The target was a bacterial isochorismatase-like domain-containing protein, of which the sequence shown may be a single domain. Its binding site spanned several helices and the loops beside them, combining nonpolar side chains with polar and charged ones.

Target sequence: MKPRINAKRAAVLVLDVQNDLVQITPRIKENRILENIAAVIAAARRRRVPVIHITASVRGDFLDIPRDNPLWDGLRKSRQLIFGTRGAAIHRKVRPLKNELVLNKTCVDPFLTTNLGQALQNHDVNAVILTGLWTNWVVEATARHASDMGYRVFIARECVASNTAENHEFAINHILPTICYVVGVKDVLSALR

The starting design was a 63-residue helical minibinder: SERDYDEALDEYLDVRDRDDDDDDALMDAYDRLIRAAVNSGNTEALAWFRIVFGPNFDEDDFR

The two are predicted to dock like this:
Amino acid sequence: MKPRINAKRAAVLVLDVQNDLVQITPRIKENRILENIAAVIAAARRRRVPVIHITASVRGDFLDIPRDNPLWDGLRKSRQLIFGTRGAAIHRKVRPLKNELVLNKTCVDPFLTTNLGQALQNHDVNAVILTGLWTNWVVEATARHASDMGYRVFIARECVASNTAENHEFAINHILPTICYVVGVKDVLSALR
Amino acid sequence: SERDYDEALDEYLDVRDRDDDDDDALMDAYDRLIRAAVNSGNTEALAWFRIVFGPNFDEDDFR
């Protein structure tokens, strides 16, 4: 039996769909990831379900991220996701509306450096529908944190992608089904009708 | 050299920041950046590309 999504208590999270990450994510065009996310966003808007956009971006002087960490040291040297640059901007296919929250984080898990938890509470949300990049990074971190907080977590499988197929498949098949509901994009669209 | 990596990075960032949607130019500049990181031995830059490409990242593919 498929779990049901109560649209009245749901929010759609659009996680790190930013130009620098889209550029380096393989098979994103072939799998129509951005189009699928855009469809979920459009359905949420029609149903008046909150759409919350999360970005990862850091200061150009890097004062807001740690040192001696492989991720953040690599980011310093690649200069990806610098706040205010085109690379850190949300991709145009999933562009936020003025009345939609955009929350910027300086870490992987959005609950740690944003007011996402308060925003969900203020909208009387108890279920989150996760979309975005990367499946085994921000999507999994968000799923783990939200599950621990008692949210019902839904992941639209056609709306997430990662840096490698192996990383994506491990998360989507072995990790995420144990703590949340991995569903098809059509299930999400049906629930948001 | 480190200078070569810095020049490739500046080039990539310039292409990325153009508002022309030239995906081929961006991909080409990114490839040159990876090659510069490999050929200069820039360990911090290589850490980023190991994250991006995963554990099967092979520096020899970019020499």

All structures and outcomes described here were predicted by a model, and none was measured in an experiment.

On the binder's first helix, Tyr5 lay against target Lys77, Leu9 and Leu13 met target Arg79, Tyr12 hydrogen-bonded to target Gln23, and Arg16 formed a salt bridge with target Asp20. The second helix faced target Gln23, Ile24 and Lys29. From the third, Trp48, Ile51 and Val52 reached a surface that included target Ile24, Leu71, Leu75 and Trp137. Each trial mutated the best design so far, called the reference, and was compared with it.

Trial 1 made L13Y in the first helix, and predicted binding was far weaker. Binder Leu13 had rested on target Arg79, whose long side chain offers a hydrocarbon stretch as well as a charge. The tyrosine variant could not be placed reliably on the target, so its contacts were unknown. The larger, more polar ring may have fitted poorly in the leucine's space.

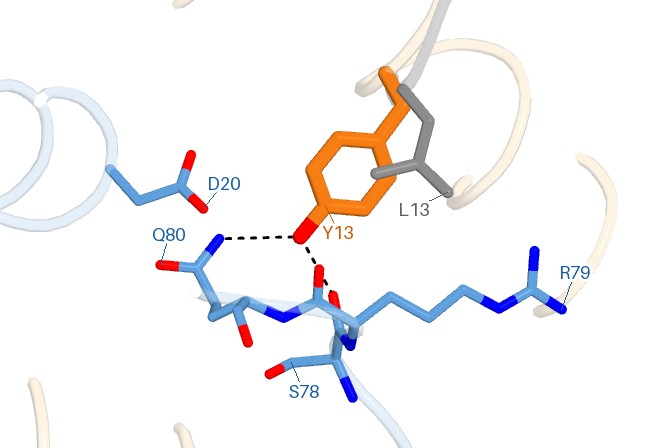
L13Y is shown with the old side chain in gray, the new one in orange, and target Asp20, Ser78, Arg79 and Gln80 in blue. Each close-up shows one of several predicted models, with close polar atoms joined by dashes; the text follows the consensus of the predictions, so the two can differ.

In trial 2, D23E in the second helix left predicted binding about the same. Aspartate and the longer glutamate both formed a salt bridge with target Lys29, suggesting that this flexible partner could accommodate either reach. Binder Asp19 stopped packing against target Arg86, and the starting design remained the reference.

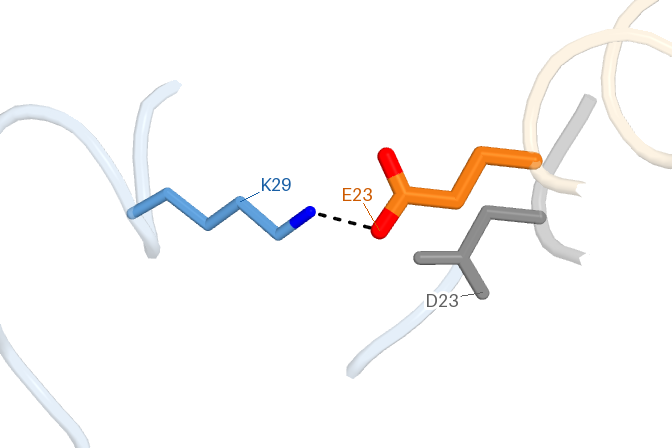
D23E is shown beside target Lys29.

The mutation in trial 3, Y12D, was far inferior by the score. Binder Tyr12 had hydrogen-bonded to target Gln23, whereas the short aspartate found no lasting partner on the target. One helical turn away, binder Arg16 lost its packing against target Gly87 and gained a hydrogen bond to the backbone of target Ser78. Losing the ring's reach and bulk was a plausible cause, and the new negative charge may also have disturbed the arginine.

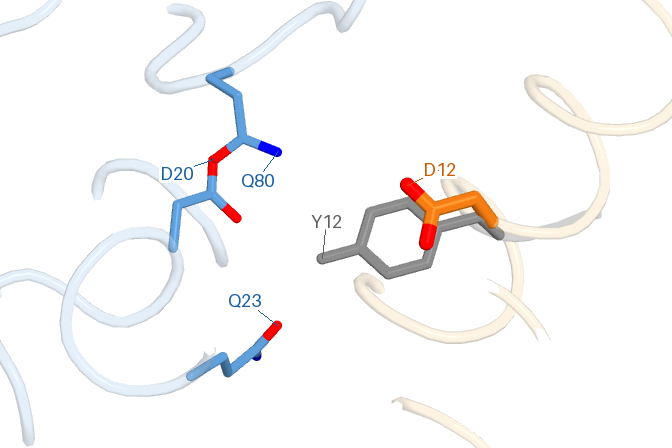
Y12D is shown with target Asp20, Gln23 and Gln80.

Trial 4 introduced L13N and gave much weaker predicted binding. The leucine that had lain against target Arg79 became a polar amide, and no dependable arrangement of the complex emerged. Since both asparagine and tyrosine fared badly, excess size could not be the whole explanation. The position appeared to favor leucine's combination of shape and nonpolar surface.

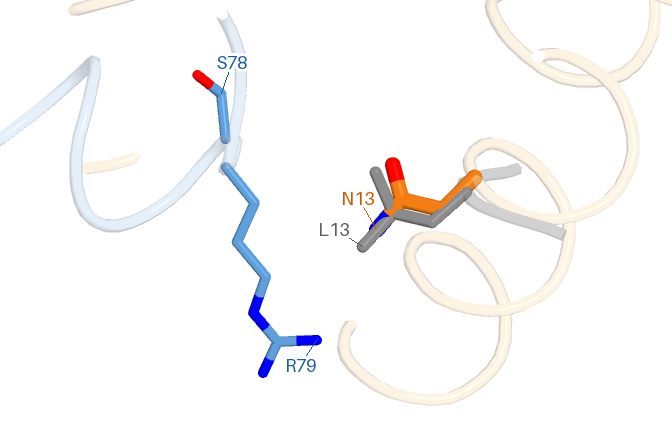
L13N is shown with target Ser78 and Arg79.

Trial 5 combined Y5Q/N42Y/A45Q, and the variant was far inferior by the score. Binder Tyr5 had both leaned on target Lys77 and hydrogen-bonded to its backbone, while binder Asn42, in a loop, and Ala45, in the third helix, had only grazed that lysine. All three mutations thus altered the surroundings of one target residue. Removing the Tyr5 ring or crowding the lysine with larger neighbors could have done the damage, but the variant's placement was uncertain and the effects could not be separated.

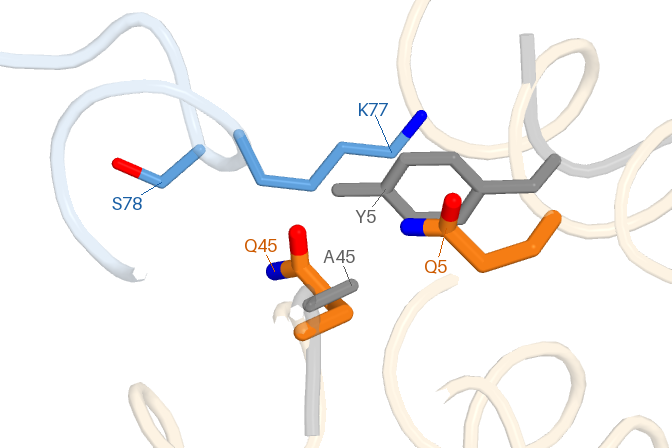
Y5Q and A45Q are shown with target Lys77 and Ser78.

With N42D in trial 6, predicted binding became stronger. Where the loop asparagine had only brushed target Lys77, aspartate packed against it and formed a salt bridge. Binder Asp10 also gained a salt bridge with target Arg79. Exchanging an amide for a carboxylate adds charge with almost no change in size, so attraction to the lysine was the likely benefit. N42D was carried forward in the new reference.

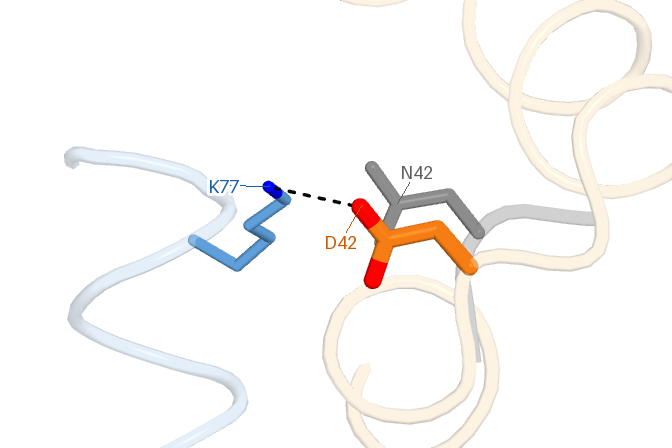
N42D is shown beside target Lys77.

Trial 7 tested R16Q/D42H/F53I, which weakened predicted binding greatly. In the reference, binder Arg16 had paired with target Asp20, lain against target Gly87 and made a backbone hydrogen bond to target Arg86. Binder Asp42 had paired with target Lys77, while Phe53 in the third helix had scarcely reached target Thr164. The variant had no trustworthy bound structure. Removing the charges behind those salt bridges was a reasonable explanation, although the phenylalanine could also have mattered to the binder's own fold.

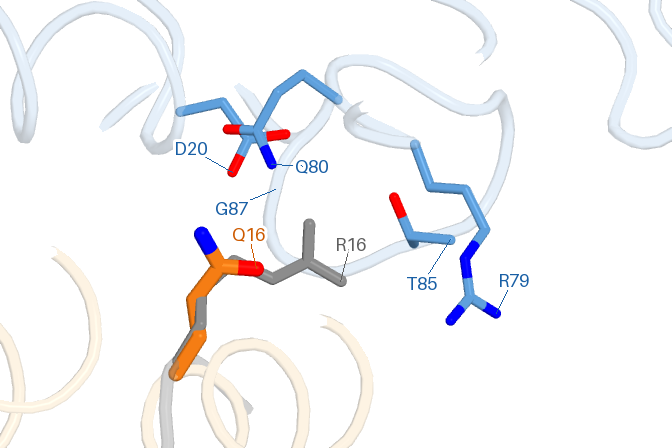
R16Q is shown with the variant overlaid on the earlier design's pose, near target Asp20, Arg79, Gln80, Thr85 and Gly87.

In trial 8, Y5S/W48K/V52L proved far inferior by the score. Binder Tyr5 had held target Lys77, Trp48 had covered target Gly74, Leu75, Ser78 and Gln80, and Val52 had met target Ile24. No reliable contacts could be assigned to their replacements. The mutations removed two aromatic rings, added a positive charge near target Lys77 and reshaped a nonpolar contact, and any of these might have contributed.

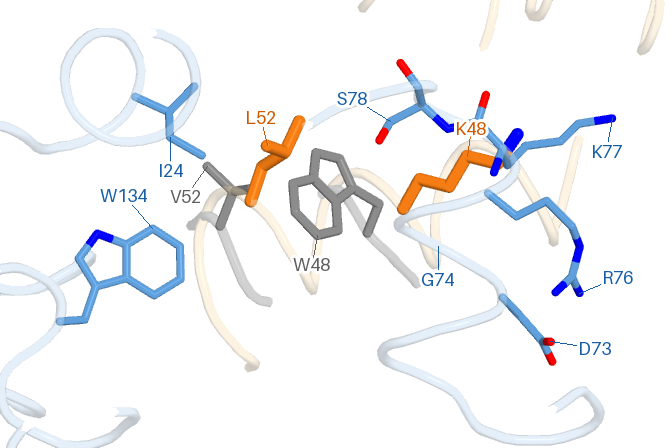
V52L and W48K are shown with the variant overlaid on the earlier design's pose, among target residues including Ile24, Gly74, Lys77, Ser78 and Trp134.

Trial 9 made the loop mutation D21Q, with essentially no change in predicted binding. Binder Asp21 had formed a salt bridge with target Arg92, while glutamine only skimmed target Arg86. Binder Arg18 gained a backbone hydrogen bond to that same Arg86, and binder Tyr12 lost its contacts with target Gln23. The salt bridge seemed dispensable, perhaps because charge pairs open to water often contribute little. The mutation was not kept.

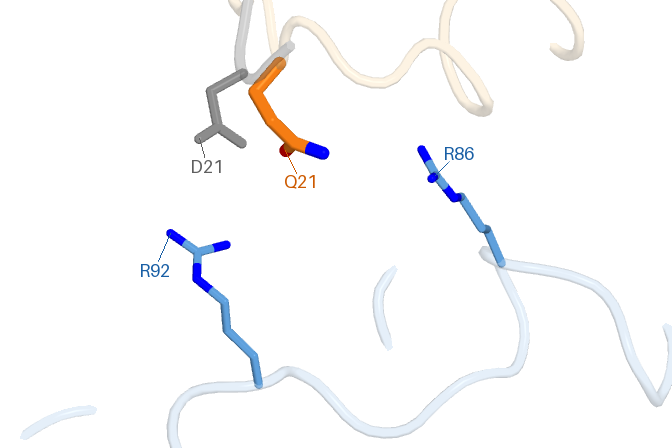
D21Q is shown with target Arg86 and Arg92.

Trial 10 placed D20I in the same binder loop, and the result was superior by the score. The aspartate had made no persistent contact, but isoleucine settled against target Asn19 and Arg86. Binder Asp17 gained a backbone hydrogen bond to that arginine, while binder Asp19 lost its salt bridge to it. Even polar residues offer surfaces to pack against, and covering them probably outweighed the lost charge pair. The reference now carried N42D and D20I.

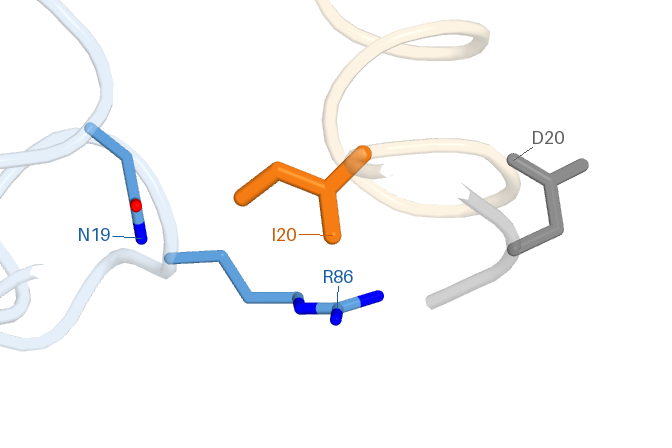
D20I is shown with the old binder overlaid on the new pose, beside target Asn19 and Arg86.

In trial 11, D31K in the second helix was about level with the reference by the score. Neither aspartate nor lysine engaged the target consistently, which probably explained why a full reversal of charge mattered so little. The reference stayed as it was.

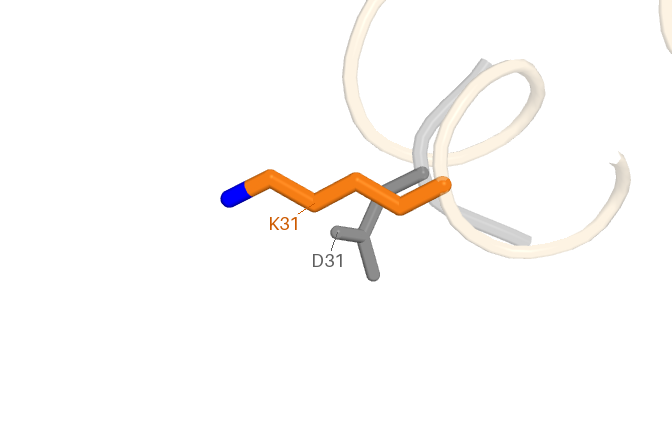
D31K is shown with no target residue near enough to draw.

Trial 12 tried V15I in the first helix, and predicted binding hardly moved. Valine had no regular contact with the target, and isoleucine's extra carbon created none. This mutation was also left behind.

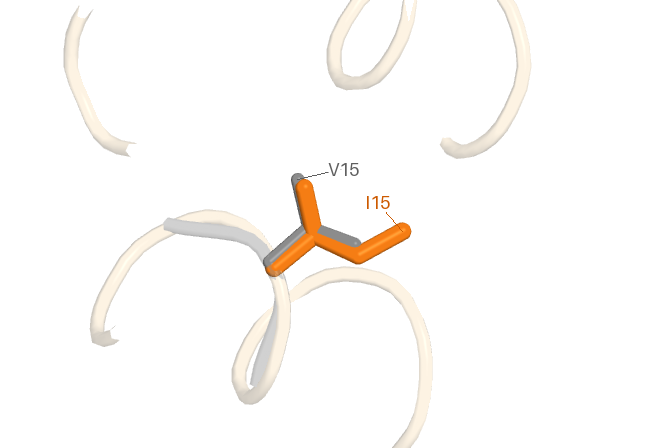
V15I is shown without target residues, as none lay close enough.

For W48E in trial 13, predicted binding was far weaker. Binder Trp48 had spread across target Gly74, Leu75 and Ser78, and the glutamate variant had no well-defined position on the target. A helical glycine leaves a shallow surface that a flat ring can cover, whereas glutamate offers less area and is costly to remove from water. This single mutation supported a need for broad nonpolar packing here, consistent with the lysine-containing variant in trial 8.

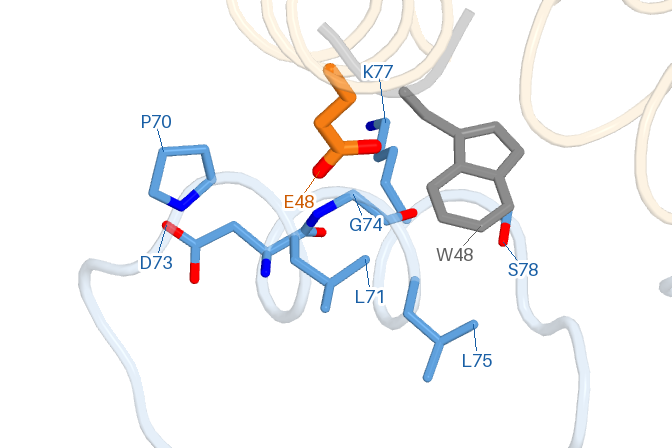
W48E is shown with the variant overlaid on the earlier design's pose, near target residues including Leu71, Asp73, Gly74, Leu75 and Ser78.

Trial 14 made E44L in the third helix and was roughly equal to the reference by the score. Binder Glu44 had lain against target Lys77, close to the like charge of target Asp73. Leucine kept the packing and removed the charge. Any relief from repulsion may have been offset by lost attraction to the lysine, and Glu44 was retained.

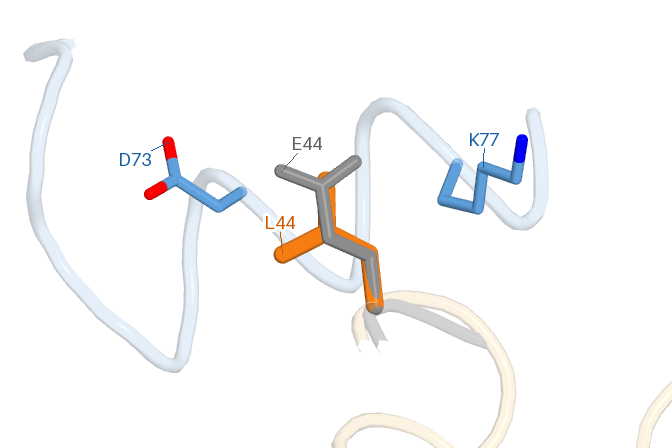
E44L is shown with target Asp73 and Lys77.

Trial 15 combined E2Q/L26V/A47S, and predicted binding was stronger. In the first helix, binder Gln2 gave up the glutamate's salt bridge and only grazed target Lys77. In the second, Val26 met target Gln23 as leucine had. In the third, Ser47 hydrogen-bonded to the backbone of target Pro70, where alanine had made no lasting contact.

Elsewhere, binder Tyr12 gained a hydrogen bond to target Gln80, binder Ile20 a backbone hydrogen bond to target Gln23, and binder Met27 packing against target Ile24. Binder Asp10 lost its bridge to target Arg79. The new hydroxyl may have helped, or the shorter valine may have let the binder settle closer, but no mutation was tested alone. All three were kept.

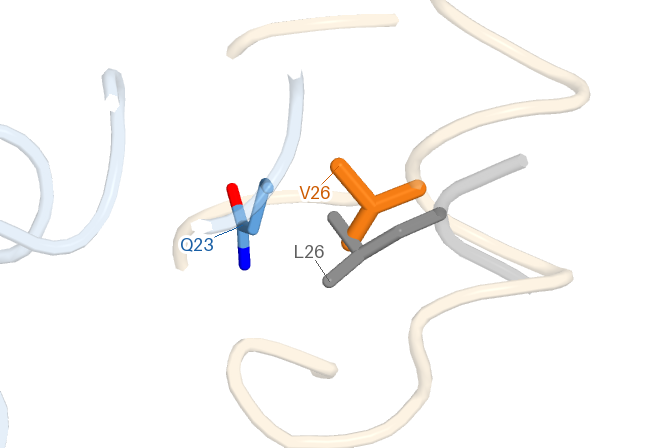
L26V is shown beside target Gln23.

The best design overall came from trial 15 and carried E2Q/D20I/L26V/N42D/A47S. Its predicted binding was far stronger than that of the starting design, and its interface was modelled with confidence.

Final sequence: SQRDYDEALDEYLDVRDRDIDDDDAVMDAYDRLIRAAVNSGDTEALSWFRIVFGPNFDEDDFR

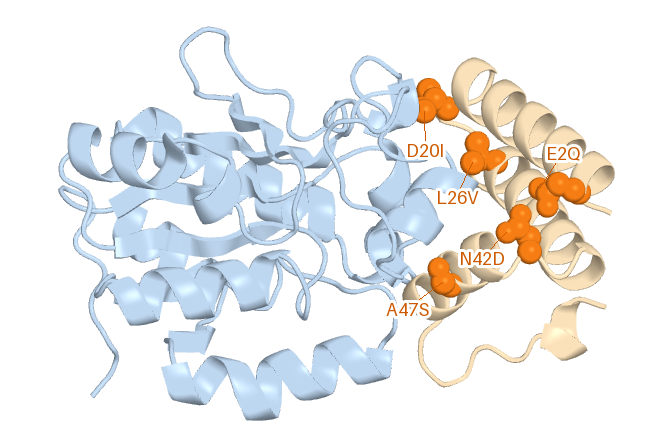
The final complex is shown with the target in pale blue, the binder in pale orange, and side chains that differ from the start as orange spheres.

Taken together, the predictions favored a broad aromatic side chain at binder position 48, over target Gly74, Leu75 and Ser78. They favored leucine at position 13 against target Arg79, and tyrosine at position 12 within reach of target Gln23 or Gln80. Binder Tyr5, Arg16 and Val52 also held interface contacts, but were changed only in groups. Binder Leu9, Tyr30 and Ile51 added packing whose importance went untested.

Around these residues, the predictions favored a small acidic side chain at binder position 42 for target Lys77, and a branched nonpolar one at position 20 for target Asn19 and Arg86. Binder Gln2, Val26 and Ser47 were favored as a set, while positions 15, 21, 23, 31 and 44 tolerated the replacements tried. The changes to avoid, by these predictions, were a charged residue in place of binder Trp48, a short acid in place of Tyr12, and a polar or bulkier residue in place of Leu13.